Engineer: A tyrosine on a helix, beside a leucine, marks this site on the bacterial UPF0250 protein PG1C_00135.

The target is: MDKPTLIDFPCDFPLKIMGAHADDFAQTIASVVIKHAPEFDAATMTMRPSRAGNYLALTCTVRATSQTQLDALYLELGAHPMVKVVL

The starting nanobody is: QLQLVESGGGLVQAGGSLRLSCTASGSASAMGWFRQGPGKEREFVASISVSDGNTYYADSVKGRFTISRDNAKNTLYLQMNSLKSEDTAVYYCAALVVRPGGYAELHWGKGTRVTVSS

Predicted complex (target, then binder):
């Protein structure tokens, strides 16, 4: 039995993505996010070193319209070779 | 550990059809199919949300492929119609497991090969 989410769609949903130290990490991840959320503005993305310093952590705030959209985005991000963790 | 076992791959002529299956050993929040063609990076094909059964497709397969799931058998399917040579790939089943705190884990099958000949 699925419980109701605390999220009322549509909403601004902050995805947190941790991955490789690479020059193109942010650009590459933004492309995946835009595929699922075409209105996403990459200029709003933030990036900082992870707590242990081994990875880069991105926050992408997306206009989420459904659980199906978020699930597909999580799947594609989690499958990406540059990505270690999606929160 | 969640285990995913794919089957149904094979050789098929262009324009033909195949149905892939993936049996899961446990629960997931969402399941999907990815594929990796010769010399290419792995790419997203389709997904289904377990809670409501809603689906999402990559543009390259929309209208030709149908993802579905049998909850009683814990089995994910991909019906592939109107196959093209560019659909030749190893197809991987994937499952998204969301842990407390929102931590998402992705689990993978070993893959099943699909070859589309002209």
């Amino acid at each position: 039995m699925d419980k109701p989410t605390l999220i009322d769609f549509p909403c601004d949903f902050p995805l947190k993505i941790m991955g490789a130290h690479a020059d193109d990490f942010a650009q590459t991840i933004a492309s995946v996010v835009i595929k699922h959320a075409p209105e996403f503005d990459a200029a709003t993305m933030t990036m900082r070193p992870s707590r242990a310093g081994n990875y880069l952590a991105l926050t992408c705030t997306v206009r989420a319209t459904s659980q199906t959209q978020l699930d597909a985005l999580y799947l594609e991000l989690g499958a990406h070779p540059m990505v270690k963790v999606v929160l | 550990q969640l285990q995913l076992v794919e089957s149904g791959g094979g050789l098929v002529q262009a324009g033909g059809s195949l149905r892939l299956s993936c049996t899961a050993s446990g629960s997931a929040s969402a399941m999907g199919w990815f594929r990796q063609g010769p010399g290419k990076e792995r790419e997203f094909v389709a997904s289904i949300s377990v809670s409501d059964g809603n689906t999402y497709y990559a543009d390259s397969v929309k209208g030709r492929f149908t993802i579905s799931r049998d909850n009683a058998k814990n089995t994910l399917y991909l019906q592939m119609n109107s196959l093209k040579s560019e659909d030749t790939a190893v197809y991987y089943c994937a499952a998204l497991v969301v842990r407390p705190g929102g931590y998402a884990e992705l689990h993978w099958g070993k893959g099943t090969r699909v070859t589309v000949s002209s």

How do they meet?

Analyst: The binder covers target D71, Y74 and L75 and pairs backbones with target V86. Numbering is sequential along each chain, not an antibody scheme. All structures are predictions, and the binding changes are computed from them rather than measured.

Engineer: What do the binder replacements A30Q, S51T and Y56F do?

Analyst: They are predicted to diminish binding. Y56F removes the hydroxyl that likely makes the hydrogen bond to target H36, but the variant has no reliable placement, so the cause is unclear.

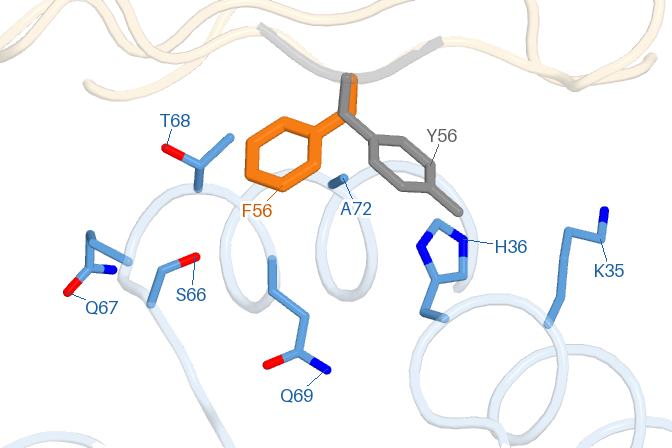
Y56F overlaid on the earlier pose near target H36 and A72, with the old side chain gray, the new orange and target residues blue. The close-ups each come from a single predicted structure, whose polar contacts are dashed; only those that persist from model to model count as bonds in the text.

Engineer: What about A30R, M31W and S47F?

Analyst: This step is also predicted to diminish binding. A30 rests against target D71, while M31 and S47 graze the helix. Larger side chains may crowd it, though their positions are uncertain.

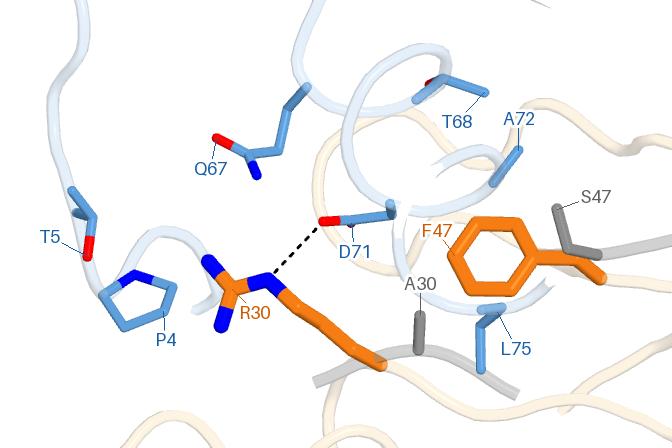
A30R and S47F near target D71, A72 and L75.

Engineer: And S47F alone?

Analyst: It is predicted to diminish binding by itself. The serine skims target A72 and L75, and phenylalanine leaves no dependable pose, perhaps for lack of room.

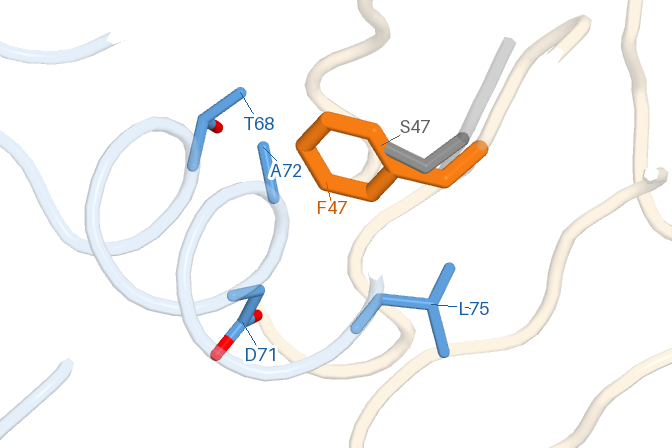
S47F near target A72 and L75.

Engineer: How do S49G, T55N and Y103W fare?

Analyst: Diminished binding is predicted. Glycine cannot keep serine's side-chain hydrogen bond to target D71, but with the docking unresolved, changes beside target T68 and L87 could matter too.

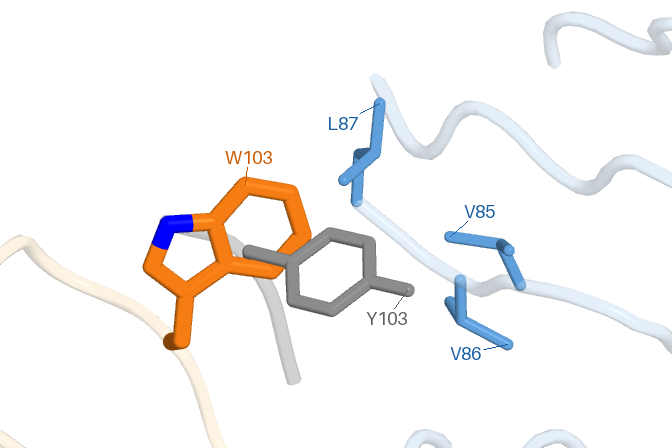
Y103W near target V85, V86 and L87.

Engineer: What does L96H do?

Analyst: It is expected to diminish binding. The leucine lies against target Y74 and L75. Polar histidine probably suits that greasy patch less, although its contacts cannot be assigned.

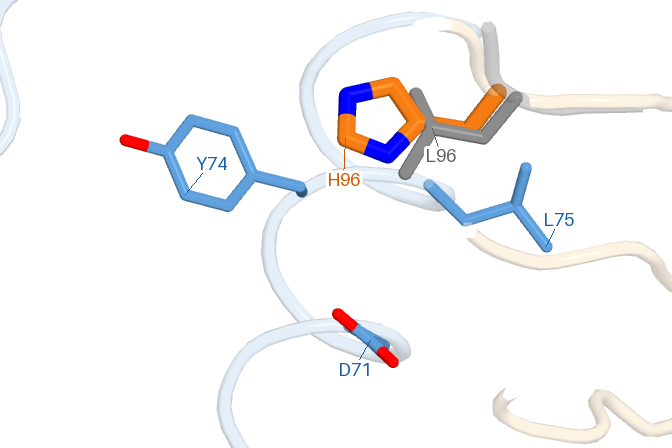
L96H near target Y74 and L75.

Engineer: And S49F, S51R and L106R?

Analyst: Together they are predicted to diminish binding. They remove the hydroxyl bonded to target D71 and put a charge where leucine meets target L75, G78 and A79. Either could hurt, and no trustworthy arrangement emerges.

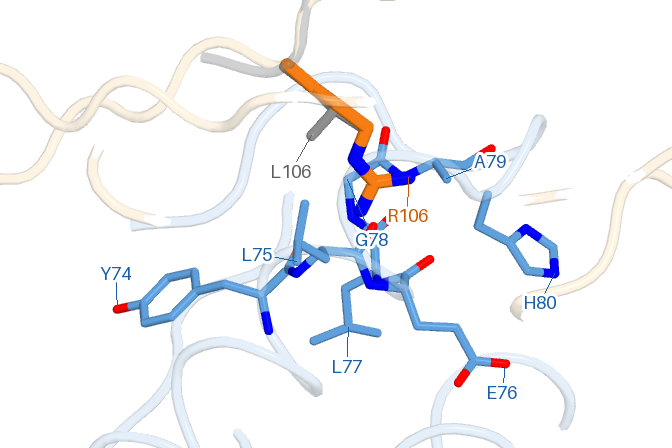
L106R overlaid on the earlier pose near target L75, G78 and A79.

Engineer: What about Y56H?

Analyst: The prediction is diminished binding, so the start remains the best design so far. The tyrosine hydrogen-bonds to target H36 and leans on H36 and A72. A shorter ring may not reach, but its placement is unsettled.

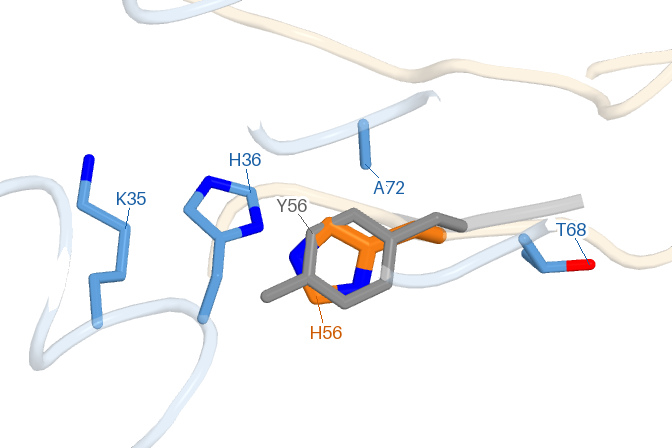
Y56H near target H36 and A72.

Engineer: How do N54S, V98F and L106I fare?

Analyst: They are predicted to boost binding greatly, and all carry forward. Where valine has no steady partner, F98 meets target K3 and Y74. S54 keeps target T68, I106 keeps target L75 and G78 but loses A79, and binder F44 gains target A72. The new aromatic packing is a plausible cause, though this step does not isolate it.

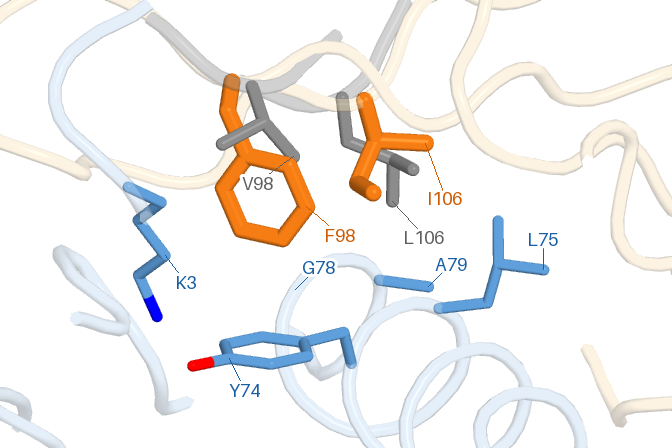
L106I and V98F near target K3, Y74, L75 and G78.

Engineer: What does S49T do?

Analyst: It is predicted to boost binding and joins the best design so far. Threonine keeps the hydrogen bond to target D71, adds one to target T68 and presses against D71. Its methyl may fill space while orienting the hydroxyl.

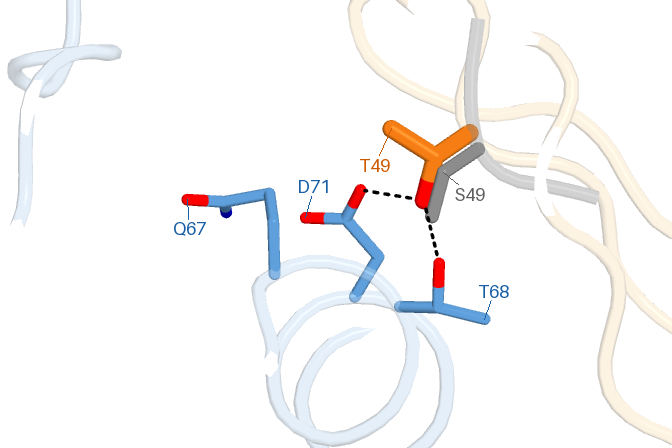
S49T near target T68 and D71.

Engineer: And S54E?

Analyst: Predicted binding is about the same, so serine stays. Both side chains touch target T68, and the acid finds no new partner.

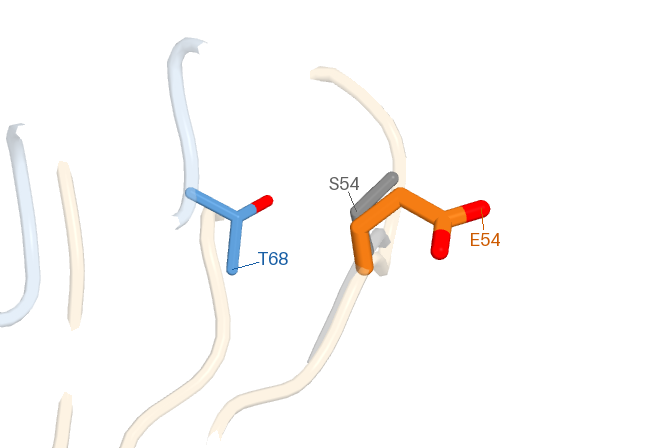
S54E near target T68.

Engineer: What about S29K?

Analyst: Modelled binding hardly moves, and the replacement is dropped. Lysine turns a glancing contact with target D71 into a salt bridge. The cost of shedding water and fixing a flexible side chain may cancel the attraction.

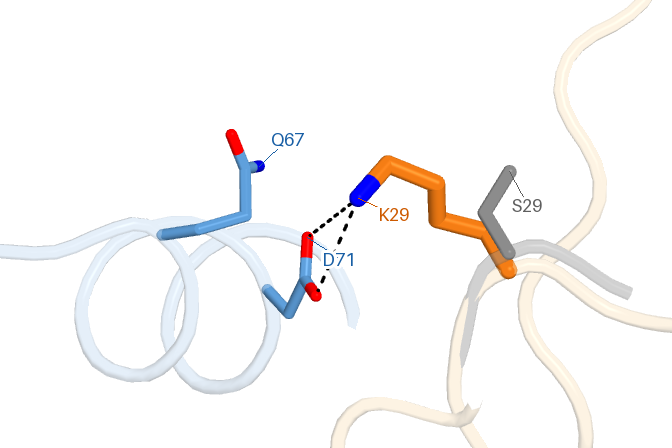
S29K near target Q67 and D71.

Engineer: How do A28S, T49S and F98V fare?

Analyst: They are predicted to diminish binding sharply. A28 has no regular partner, while the reversions remove threonine's methyl beside target D71 and the ring against target K3 and Y74. Those losses seem the likelier cause, though the variant cannot be placed reliably.

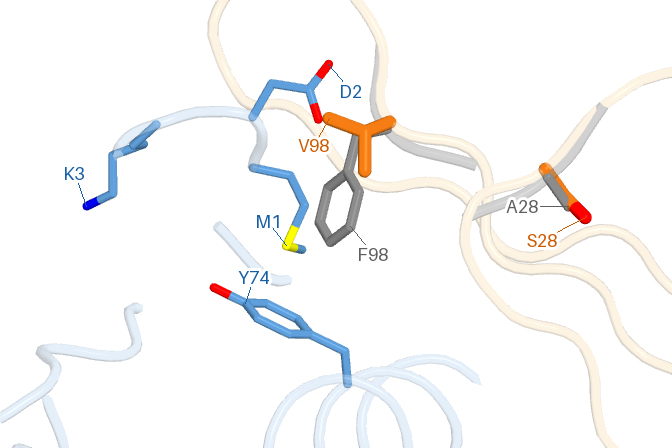
F98V and A28S near target K3 and Y74.

Engineer: What does Y103K do?

Analyst: It leaves predicted binding essentially unchanged, so tyrosine stays. Both lie along target V85 and L87, suggesting that lysine's carbon chain can stand in for the ring.

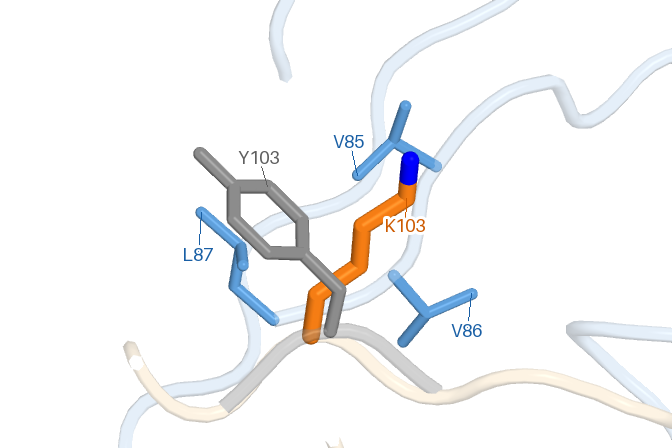
Y103K near target V85 and L87.

Engineer: And L96I, R99K and A104G?

Analyst: Greatly diminished binding is predicted, with no clear docking. L96 and A104 both touch target Y74, whereas R99 has no lasting contact. Different branching and a missing methyl could spoil that fit, and glycine may loosen the pairing with target V86.

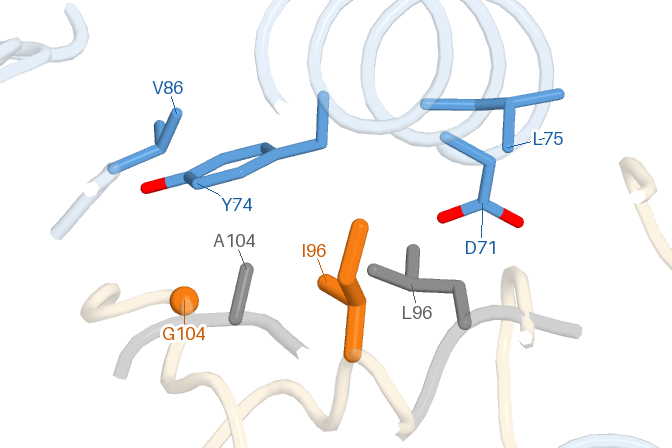
L96I and A104G near target Y74, L75 and V86.

Engineer: What about A94F?

Analyst: It is predicted to diminish binding severely. Alanine only brushes target L75, so a bulky ring might crowd the interface or disturb the nanobody's fold. The modelled complex is too uncertain to say which.

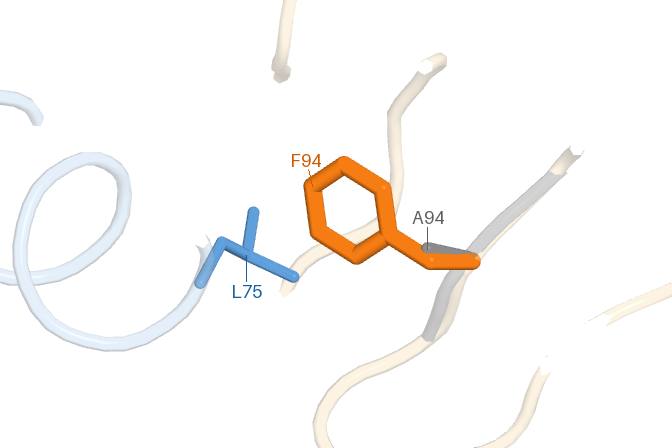
A94F overlaid on the earlier pose near target L75.

Engineer: How do L96I, F98N and A104G fare?

Analyst: This step is predicted to diminish binding greatly. I96 loses target D71, N98 holds nothing steadily, and G104 trades the pairing with target V86 for a backbone hydrogen bond to target Y74. Binder Y103 leaves target L87 for Q67, L70 and D71, which suggests a rearranged loop.

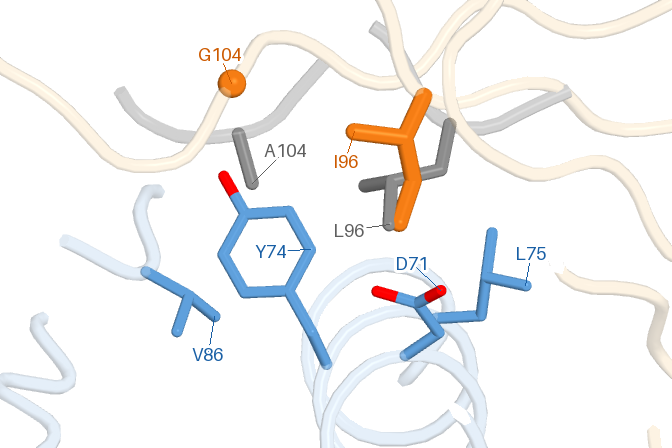
L96I and A104G near target D71, Y74 and V86.

Engineer: And S54L, F98Y and G102L?

Analyst: They are expected to diminish binding steeply. L54 still touches target T68. Y98 keeps target Y74, swaps K3 for M1 and hydrogen-bonds to D71, while L102 reaches target F13. These contacts do not explain the loss, though replacing glycine might strain the loop.

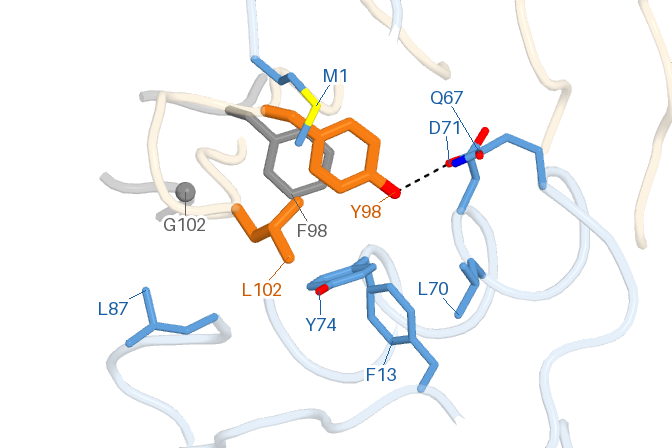
F98Y and G102L near target M1, F13, D71 and Y74.

Engineer: What about S54N, F98L and A104S?

Analyst: Strongly diminished binding is the prediction. N54 keeps target T68, and S104 keeps the backbone pairing with target V86, exchanging packing there for another hydrogen bond. L98 loses target K3 and Y74 and merely grazes P4, which may be the main cost.

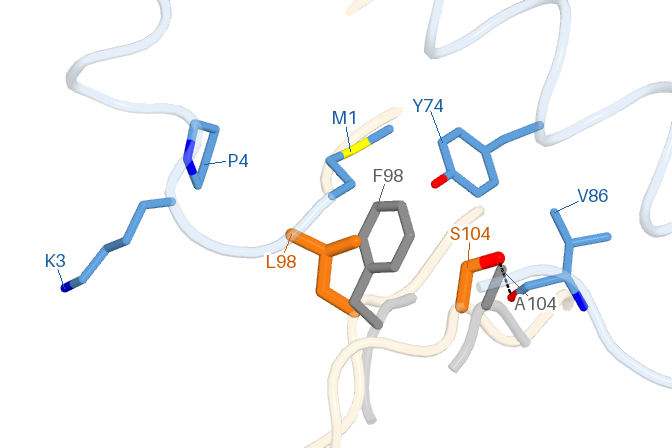
A104S and F98L near target K3, P4, Y74 and V86.

Engineer: Which design is best overall?

Analyst: The one carrying S49T, N54S, V98F and L106I, which together are predicted to boost binding greatly over the start. Confidence in its modelled interface is moderate.

Its sequence is: QLQLVESGGGLVQAGGSLRLSCTASGSASAMGWFRQGPGKEREFVASITVSDGSTYYADSVKGRFTISRDNAKNTLYLQMNSLKSEDTAVYYCAALVFRPGGYAEIHWGKGTRVTVSS

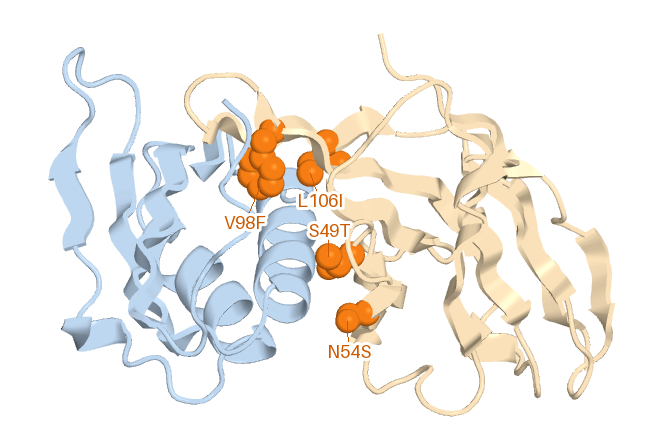
The final complex, with the target pale blue, the binder pale orange and side chains that differ from the start as orange spheres.

Engineer: What does this target want from a binder?

Analyst: The predictions favor hydrophobic cover over target Y74 and L75, supplied by binder F34, L96, F98 and I106. Phenylalanine looks best at position 98, although it never changes alone. At binder position 49 they favor threonine, hydrogen-bonded to target T68 and D71. On the flanks, they favor keeping binder Y56 against target H36 and A72, and binder A104 paired with target V86.

Binder positions 29, 54 and 103 tolerate the charged replacements tried, without predicted gain. The predictions argue against phenylalanine at binder positions 47 and 94, and histidine at 56 and 96. They also caution against counting on an extra salt bridge or hydrogen bond, especially when the packing around target Y74 changes with it.